The surface we are looking at is mostly a set of strands, with loops and a short helical stretch at its edges, where hydrophobic side chains lie among polar and charged ones. It belongs to small nuclear ribonucleoprotein G from Ustilaginomycotina, and the binder covering it is an antibody Fv.

Here is the target: MAKVSQPELKRFLDKRIAVNIQGGRKIQGTLRGFDMFLNLVVDEAIEQVHPEAGNPNVWQDGDRCGTVVVRGNSVTSLEALENVKTR

And here is the starting antibody: VH: QVQLVQSGAEVKKPGASVKVSCKASGYRFKYYDMHWVRQAPGQGLEWMGYIGPDDGETNYHQNFKDRVTMTRDTSISTAYMELSRLRSDDTAVYYCARWPGFVVPDEYDNPWGQGTTVTVSS VL: DIVMSQSPSSLSASVGDRVTITCKSSQSLSTDSELVILLAWYQQKPGKSPKLLIYWASRRASGVPDRFSGSGSGTDFTLTISSLQPEDFATYYCQQELSGITFGQGTKLEIK

The predicted pose of the binder on its target:
């Protein structure tokens, strides 16, 4: 199970990210915070949807969600959508 | 409409096991964890744990982890909670409930099953 | 576990009264961003399952009348019913979801 640790999350603060969520859901938004239990607060969030059934690799913007909480146990992976310094 | 429908009341003797079912409808079962909460007569609510319906991963409260098993059958959108080595103080109403792992303000919803009474008596 | 302590344990009131119930957590329920507070309030009537009233400390769940309001931050939280109605006599629970789930012990609201 691919979970992001607390030190890795600091690099993503105030960056646009994509969050893959248990059950195959996905959102994009700006990471505004997290806690010691790796719950995420994501701002200006947009849920991602598949435009057609049967094509799992194609995503497009769906509903605008505003501020979103994603429970740490529900995150399957997290990706930066803009450059993140690794040094 | 979202519905969680639980199996009927059970009467058990100490040392037995009970398995309660919770059939979900009206939503995509794989999107949400299924939680179990019990309430002894005249007492408050006690969280027991959850199962992730997509991956089957469980998280049990430490008070129950030796005796509880949570499972699901995604083909019929049904979650199960089994409690073994029953004692008289396990007499309670057992609820299934859906907490979202992903929460938007306009879509926060927390449906509960109707409850299953389990009575443990000698 | 994060411990949730409610006060009072029981309360008698009349229709039309303003009612306040408090809840204290053993640690802060605010996230680092302070945008979200992982505290909820539930109503439970005898023989029924609990019903969500308030989430994120202050947001009303769908279909909940506006006489119910929640407030607080950090470790101190309040549920207020501004004008009590006959259907509001019930037991009320606070609940944290920051780490696992813990409920307060409940506050029983009875008819005076």
């Amino acid at each position: 199970m691919a979970k992001v640790s607390q030190p890795e999350l600091k690099r993503f603060l105030d960056k646009r990210i994509a969050v893959n969520i248990q059950g195959g859901r996905k959102i994009q938004g700006t990471l505004r915070g997290f806690d010691m239990f790796l719950n995420l607060v994501v701002d200006e969030a947009i849920e991602q949807v598949h435009p057609e059934a049967g094509n799992p690799n194609v995503w497009q913007d769906g509903d605008r969600c505003g501020t979103v909480v994603v429970r740490g146990n529900s995150v399957t992976s997290l990706e930066a959508l803009e450059n993140v310094k690794t040094r | 409409q979202v519905q969680l429908v639980q199996s009927g009341a059970e009467v058990k003797k100490p040392g037995a096991s009970v398995k309660v079912s919770c059939k979900a409808s009206g939503y995509r079962f794989k999107y949400y964890d299924m939680h179990w909460v019990r309430q002894a007569p005249g007492q408050g609510l006690e969280w027991m744990g959850y199962i992730g319906p997509d991956d089957g991963e469980t998280n049990y409260h430490q008070n129950f982890k030796d005796r509880v098993t949570m499972t699901r059958d995604t083909s019929i959108s049904t979650a199960y909670m089994e409690l073994s080595r029953l004692r008289s103080d396990d007499t309670a109403v057992y609820y299934c409930a859906r907490w979202p792992g992903f929460v938007v303000p306009d879509e926060y919803d927390n449906p509960w099953g109707q409850g299953t009474t389990v009575t443990v008596s000698s | 576990d994060i411990v949730m302590s409610q006060s009072p344990s029981s309360l008698s009131a009349s229709v039309g009264d303003r009612v306040t119930i408090t809840c204290k957590s053993s640690q802060s329920l605010s996230t680092d961003s302070e945008l979200v507070i992982l505290l909820a309030w539930y109503q439970q009537k005898p023989g029924k399952s609990p019903k969500l009233l308030i989430y994120w400390a202050s947001r009303r769940a769908s279909g909940v009348p506006d006489r119910f309001s929640g407030s607080g931050s950090g470790t101190d939280f309040t549920l207020t019913i501004s004008s009590l109605q006959p259907e509001d006599f019930a037991t009320y629970y606070c609940q944290q979801e920051l780490s696992g789930i813990t409920f307060g012990q409940g506050t029983k609201l009875e008819i005076k």

All the structures are computer models, and every binding outcome is a prediction drawn from them, with nothing measured. Residues are numbered sequentially along each chain, not by an antibody convention. We compare each variant with the parent, meaning the best design so far.

## Heavy-chain Y50->Q

We begin in CDR-H2, where heavy-chain Y50 rests against target N73 and hydrogen-bonds to it. After Y50->Q, the binder is predicted to hold the target more loosely than the parent does, so we keep tyrosine. The variant has no reliable modeled pose. Glutamine can also form hydrogen bonds, but it may lack the ring's reach and packing surface.

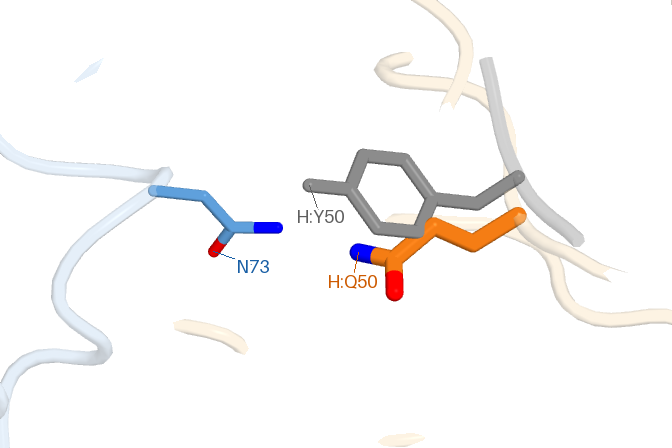
Heavy-chain Y50->Q beside target N73, with the old side chain gray, the new one orange and the target blue. These views use one predicted model apiece and draw its polar contacts as dashes; the text counts only contacts that most of the models share.

## Heavy-chain E107->G

Heavy-chain E107, in CDR-H3, makes no consistent contact with the target. If we apply E107->G, predicted binding goes down, and the parent stays. Contacts don't explain this, and the new complex is uncertain. One possibility is that glycine makes the loop too flexible.

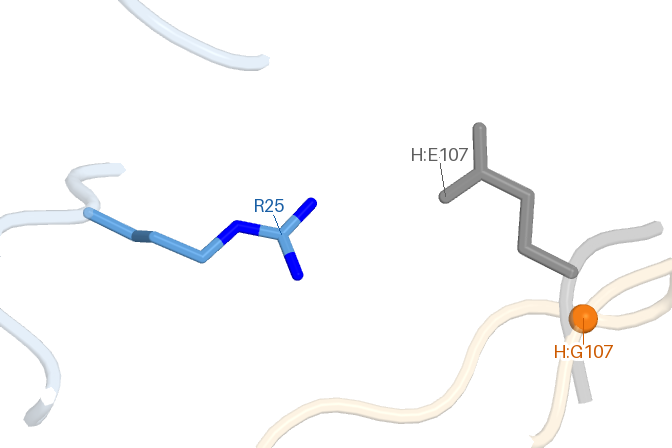
Heavy-chain E107->G, shown with target R25.

## Heavy-chain D55->N and V104->W

Now we take a pair. Heavy-chain D55, in CDR-H2, only grazes target M1 and Q22, while heavy-chain V104, in CDR-H3, sits against target C65 and V68. The predicted verdict is an impaired binder, and neither substitution is kept. No dependable pose emerges. Tryptophan may be too large for the valine's place, but we cannot separate its effect from the asparagine's.

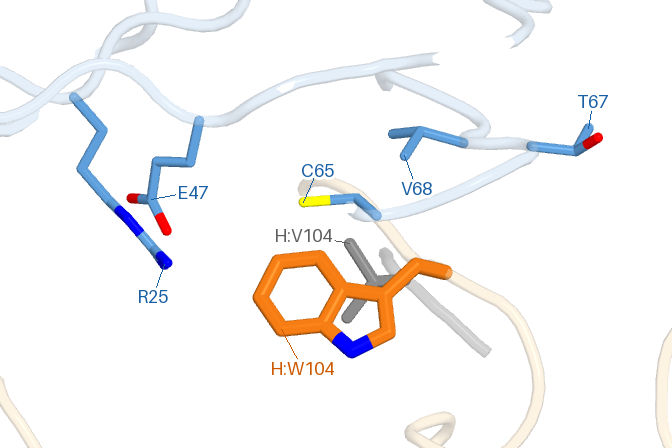
Heavy-chain V104->W among target R25, E47, C65, T67 and V68.

## Light-chain S99->L

In CDR-L3, light-chain S99 lies against F37 in a target loop. Under S99->L, the interface is expected to become weaker, so serine stays. Leucine seems a natural partner for an aromatic ring, yet the model cannot place this variant with confidence. Perhaps its branched end fits the space poorly.

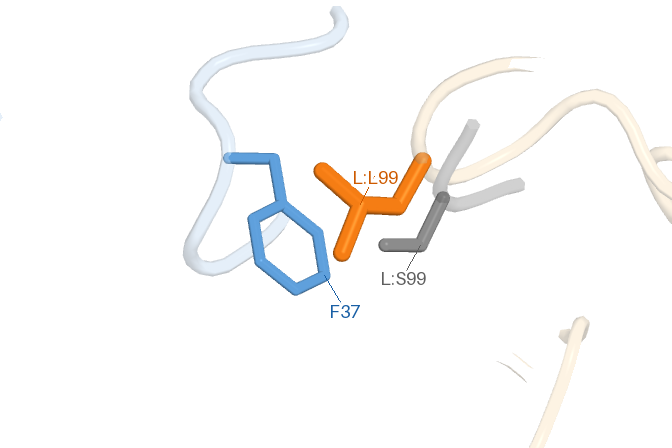
Light-chain S99->L next to target F37.

## Light-chain V36->W

Light-chain V36, in CDR-L1, touches the target's strand residues V41 and V69. With V36->W, the prediction is a worse binder, and we retain valine. There is no trustworthy pose to inspect, though a bulky indole could plausibly crowd this meeting of small hydrophobic side chains.

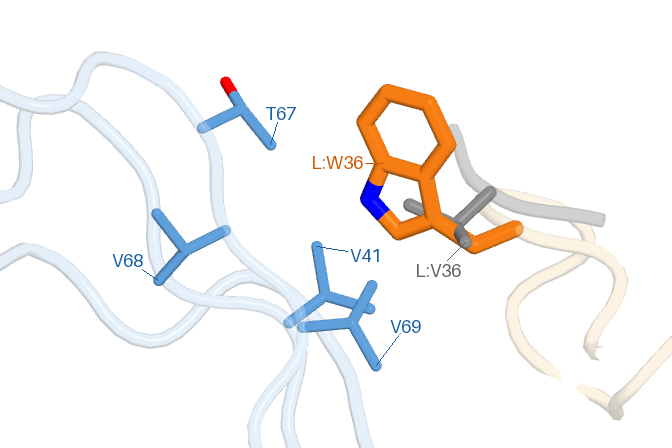
Light-chain V36->W with target V41, T67, V68 and V69.

## Heavy-chain D33->Q and light-chain D32->G

Heavy-chain D33, in CDR-H1, hydrogen-bonds to target Q22 and N73, and light-chain D32, in CDR-L1, leans on target F34. Judged against the parent, the pair confers improved predicted binding, and both substitutions enter the new parent.

The glutamine keeps the same hydrogen-bond partners, while the glycine only brushes target R32, G33 and F34. Heavy-chain P53 now meets target Q22, and light-chain L38 meets target N39. Meanwhile, heavy-chain K30 and Y31 leave target G23, and heavy-chain Y50 loses its hydrogen bond to target N73. Shedding negative charge, especially beside a phenylalanine, may help, but neither substitution can take the credit alone.

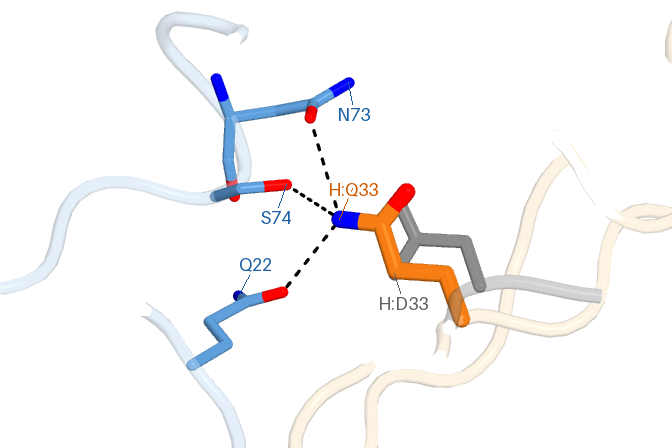
Heavy-chain D33->Q with target Q22, N73 and S74.

## Heavy-chain M34->I and light-chain E97->R

Heavy-chain M34, in CDR-H1, has no lasting target contact. Light-chain E97, in CDR-L3, lies against target R71 and forms a salt bridge with it. After both substitutions, the binder is predicted to hold on far more loosely than the parent, and we discard them. The pose is unresolved. Turning a salt bridge into a meeting of positive charges is the likely cause, although the isoleucine may contribute.

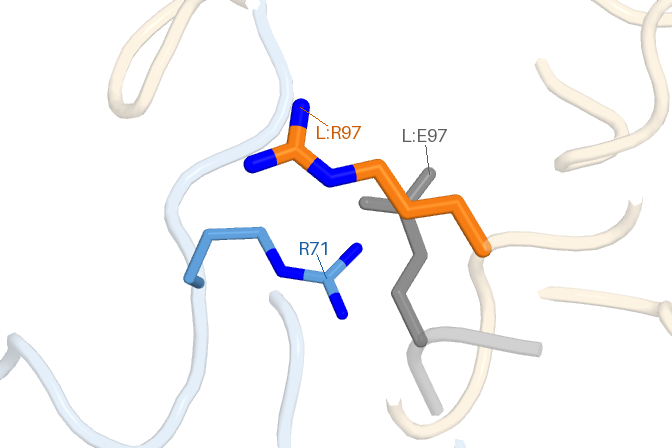
Light-chain E97->R beside target R71.

## Light-chain T31->R

In the current parent, the backbone of light-chain T31, in CDR-L1, hydrogen-bonds to the backbone of target F34. If we apply T31->R, computed binding drops sharply, so threonine remains. We get no convincing pose. Where backbones approach this closely, a long, charged side chain may have nowhere to go.

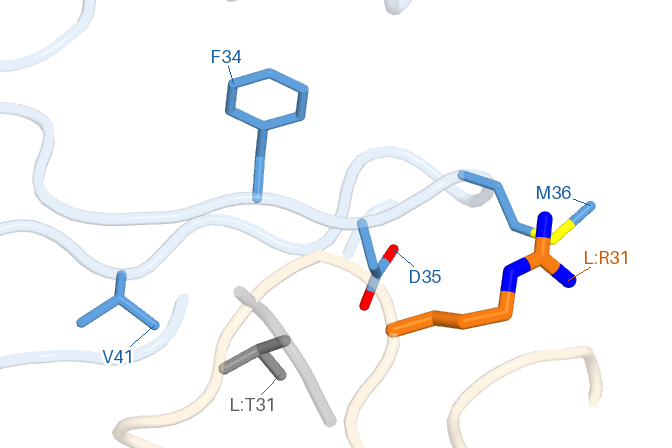
Light-chain T31->R, with the variant laid onto the parent's pose, near target F34, D35, M36 and V41.

## Light-chain S33->F

Further along that loop, light-chain S33 contacts target V41. Under S33->F, the modeled interface becomes neither clearly stronger nor weaker, and the parent stands. The phenylalanine lies against target R32 instead, so it may simply trade one contact for another of similar worth.

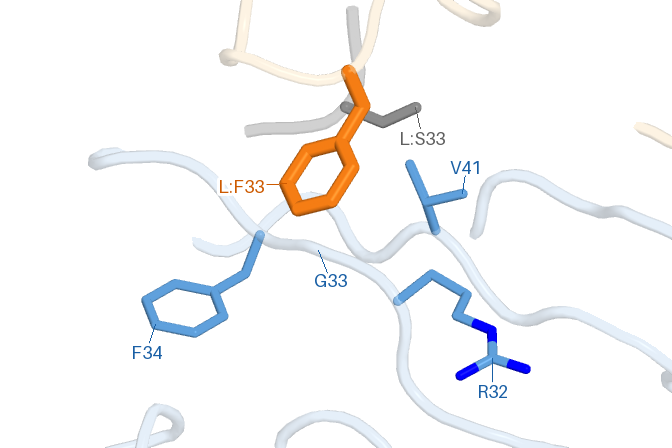
Light-chain S33->F with target R32, G33, F34 and V41.

## Heavy-chain G52->N

Back in CDR-H2, heavy-chain G52 hardly reaches target Q22. G52->N gives a better binder by prediction, and we carry it forward.

The asparagine settles against target Q22, which gains hydrogen bonds to heavy-chain D54 and the backbone of heavy-chain K30, while losing its bond to heavy-chain Q33 and its contact with heavy-chain P53. Heavy-chain Y50 also recovers its bond to target N73. A modest polar side chain seems to fill a gap and reorganize its neighbors.

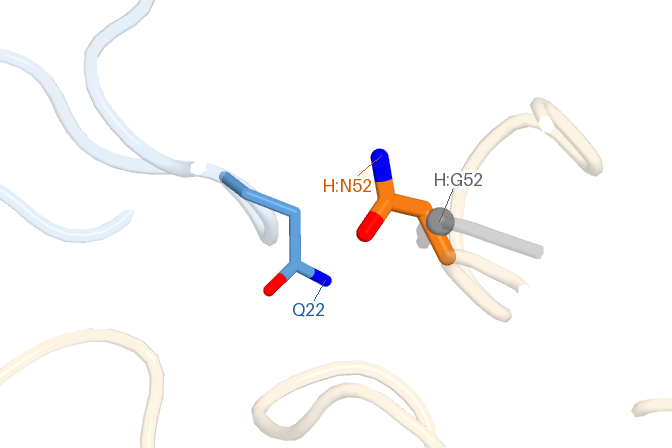
Heavy-chain G52->N beside target Q22.

## Heavy-chain V103->I and light-chain E97->R

Heavy-chain V103, in CDR-H3, pairs backbone to backbone with target V69, and light-chain E97 has its salt bridge to target R71. Against the parent, these substitutions confer diminished predicted binding, and both are dropped.

The pose shifts. The isoleucine contacts target I21 and V68, and the arginine makes a backbone hydrogen bond to target R71 while bringing like charges together. Heavy-chain F102 picks up contacts, but heavy-chain K30 and Q33 lose hydrogen bonds. Both variants containing E97->R fare worse, which suggests repulsion, though neither isolates it.

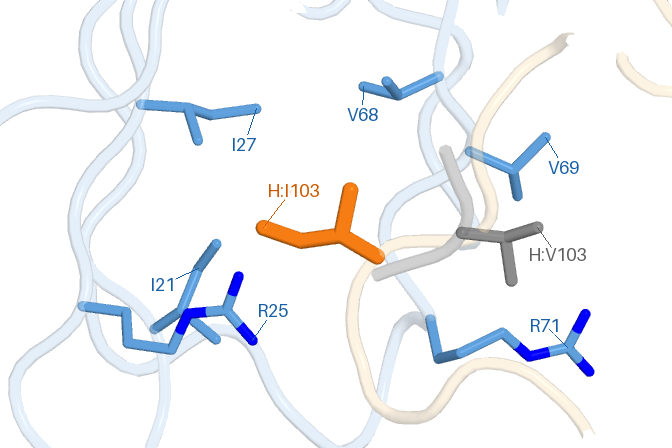
Heavy-chain V103->I among target I21, R25, I27, V68, V69 and R71.

## Heavy-chain Y31->L

Heavy-chain Y31, in CDR-H1, rests on target R25. After Y31->L, the binder's predicted hold is looser than the parent's, so we keep tyrosine. Leucine still touches target R25 and adds target G23, so the contacts alone don't explain the loss. A flat aromatic ring may suit arginine better than an aliphatic side chain does.

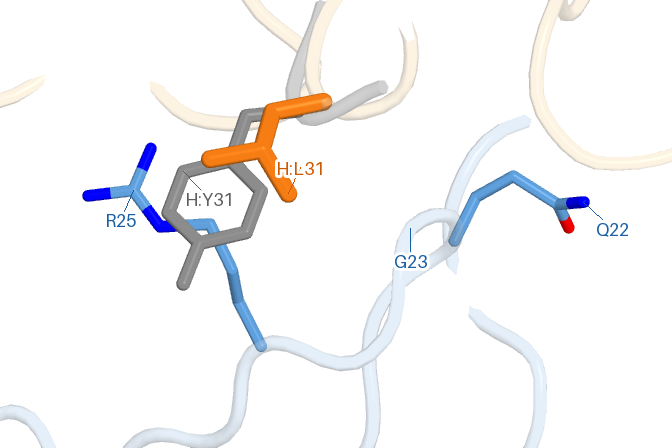
Heavy-chain Y31->L with target Q22, G23 and R25.

## Light-chain S33->R

We return to light-chain S33, still against target V41. If we apply S33->R, predicted binding goes up, and this becomes the parent.

The arginine forms a salt bridge with target D14 and hydrogen-bonds to the backbone of target R32, despite that residue's nearby positive charge. Light-chain T31 exchanges its backbone bond to target F34 for packing and a hydrogen bond with target D35, and light-chain L35 gains contact with target R32. Heavy-chain K30 and D54 lose their bonds to target Q22. Since phenylalanine made little difference here, the gain probably comes from charge and hydrogen bonding more than size.

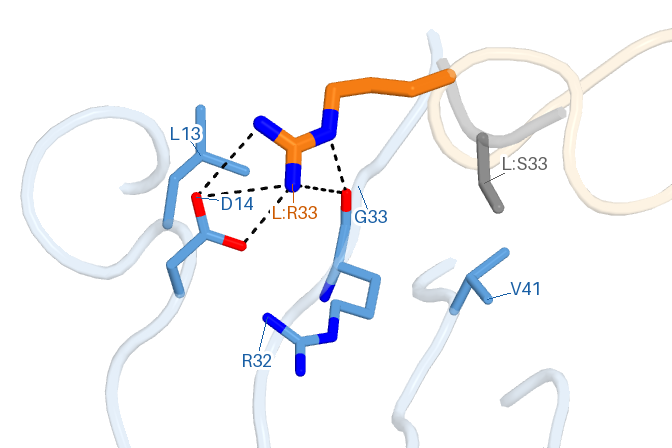
Light-chain S33->R among target L13, D14, R32, G33 and V41.

## Light-chain L35->P

Light-chain L35, also in CDR-L1, lies across target R32 and V41. Under L35->P, the interface is predicted to weaken, and leucine stays. Proline makes no stable target contact. Light-chain T31 also loses its hydrogen bond to target D35, and light-chain L38 comes away from target V69, suggesting that proline distorts the loop as well as removing hydrophobic surface.

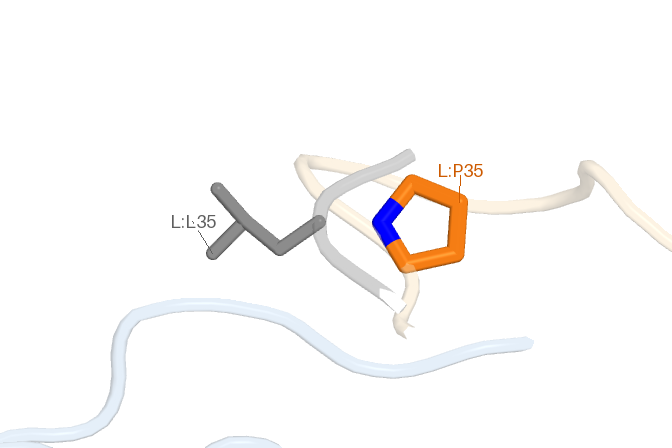
Light-chain L35->P, with the parent laid onto the new pose and no target residue near enough to draw.

## Light-chain S99->M

Here again is light-chain S99, against target F37. For S99->M, the computed verdict is a roughly equivalent binder, so the parent is unchanged. Methionine touches the same ring. Its flexible, unbranched chain may fit where leucine's did not, although the parent has changed since then, and the added hydrophobic surface brings no evident benefit.

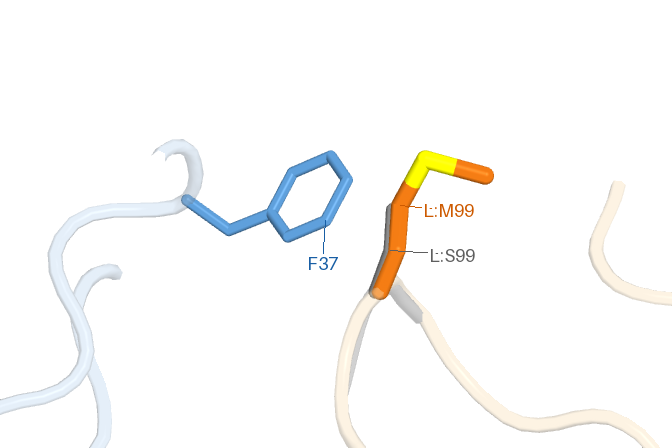
Light-chain S99->M next to target F37.

## Heavy-chain Q33->D and D54->Y

Heavy-chain Q33 now hydrogen-bonds to target N73 and S74. Heavy-chain D54, in CDR-H2, touches target Q22 and G23 and bonds to the latter's backbone. Together, Q33->D and D54->Y give a worse predicted binder, and we keep neither.

The restored aspartate bonds to target Q22 and N73, and heavy-chain N52 gains a bond to target Q22. The tyrosine touches target G23 without the hydrogen bond. Losing the bonds to target G23 and S74 may outweigh the gains, but we cannot apportion the blame.

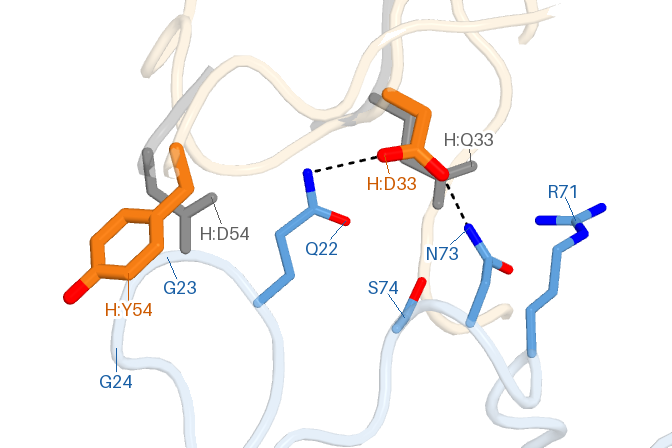
Heavy-chain Q33->D and D54->Y with target Q22, G23, G24, R71, N73 and S74.

## Heavy-chain G101->S and E107->R

Within CDR-H3, heavy-chain G101 bonds backbone to backbone with target R71, while heavy-chain E107 still has no regular partner on the target. Judged against the parent, the pair confers improved binding in the prediction, and both go forward.

The serine preserves the backbone bond and adds a hydrogen bond to target Q22. The arginine forms a salt bridge with target D63 and bonds to the backbone of target R64. Either substitution or both could account for the gain, since each adds polar contacts without displacing existing ones.

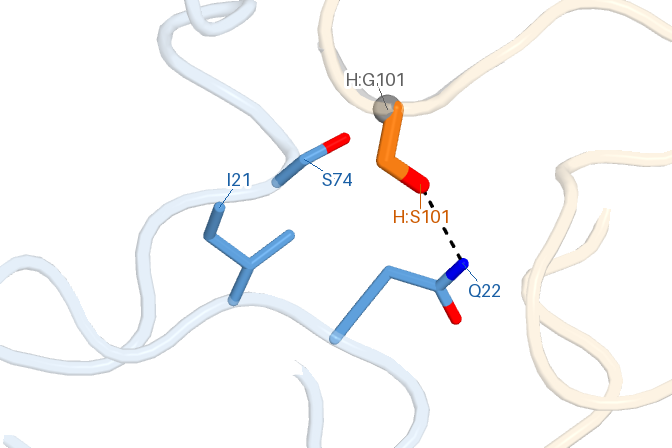
Heavy-chain G101->S with target I21, Q22 and S74.

## Heavy-chain F102->W and light-chain G32->L

Heavy-chain F102, in CDR-H3, nestles among target I21, R25, I27 and V70. Light-chain G32 just skims target R32, G33, F34 and V41. After these substitutions, the binder is expected to hold on more loosely than the parent, which we retain.

The tryptophan extends to target E47 and V68, the leucine meets target F34, and heavy-chain W99 reaches target R71. However, heavy-chain Q33 loses its hydrogen bonds to target N73 and S74, and heavy-chain Y50 loses its bond to target N73. Extra bulk at either position may nudge those polar partners apart.

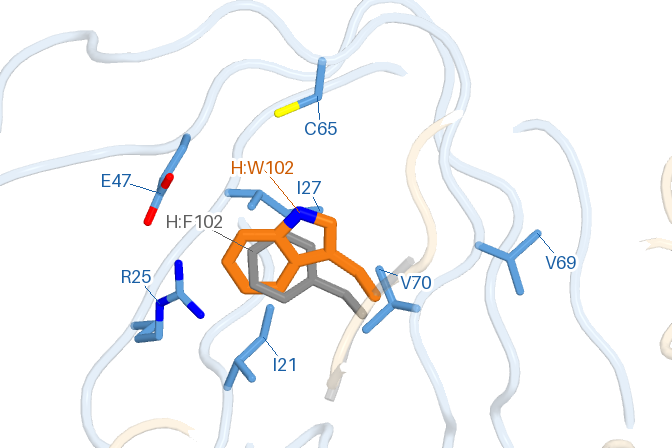
Heavy-chain F102->W among target I21, R25, I27, E47, C65, V69 and V70.

## What the predictions favor

The best design overall carries heavy-chain D33->Q, G52->N, G101->S and E107->R, with light-chain D32->G and S33->R. It is predicted to bind far better than the starting antibody, and its interface is modeled with confidence.

Here is its sequence: VH: QVQLVQSGAEVKKPGASVKVSCKASGYRFKYYQMHWVRQAPGQGLEWMGYINPDDGETNYHQNFKDRVTMTRDTSISTAYMELSRLRSDDTAVYYCARWPSFVVPDRYDNPWGQGTTVTVSS VL: DIVMSQSPSSLSASVGDRVTITCKSSQSLSTGRELVILLAWYQQKPGKSPKLLIYWASRRASGVPDRFSGSGSGTDFTLTISSLQPEDFATYYCQQELSGITFGQGTKLEIK

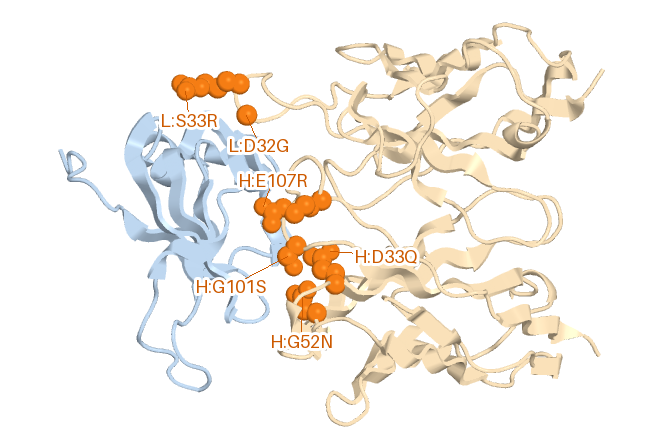
The whole final complex, with the target pale blue, the binder pale orange and the side chains that differ from the start as orange spheres.

So what does this target want? At the center, the predictions favor a CDR-H3 whose backbone, at heavy-chain 101 and 103, pairs with target R71 and V69. They favor hydrophobic side chains of fitting size on the strands: phenylalanine at heavy-chain 102, valine at heavy-chain 104 and light-chain 36, and leucine at light-chain 35.

Around target Q22, G23, N73 and S74, they favor a polar network of heavy-chain Q33, Y50, N52, D54 and S101, with the ring of heavy-chain Y31 on target R25 nearby. They also favor complementary charges: light-chain E97 with target R71, light-chain R33 with target D14, and heavy-chain R107 with target D63.

They argue against arginine at light-chain 31, proline at light-chain 35, tryptophan at light-chain 36, leucine at light-chain 99 and glycine at heavy-chain 107. Less certainly, because the evidence comes from paired substitutions, they discourage a positive charge facing target R71 and tryptophan at heavy-chain 102 or 104. On this surface, the predictions favor well-placed polar and charged partners over added hydrophobic bulk.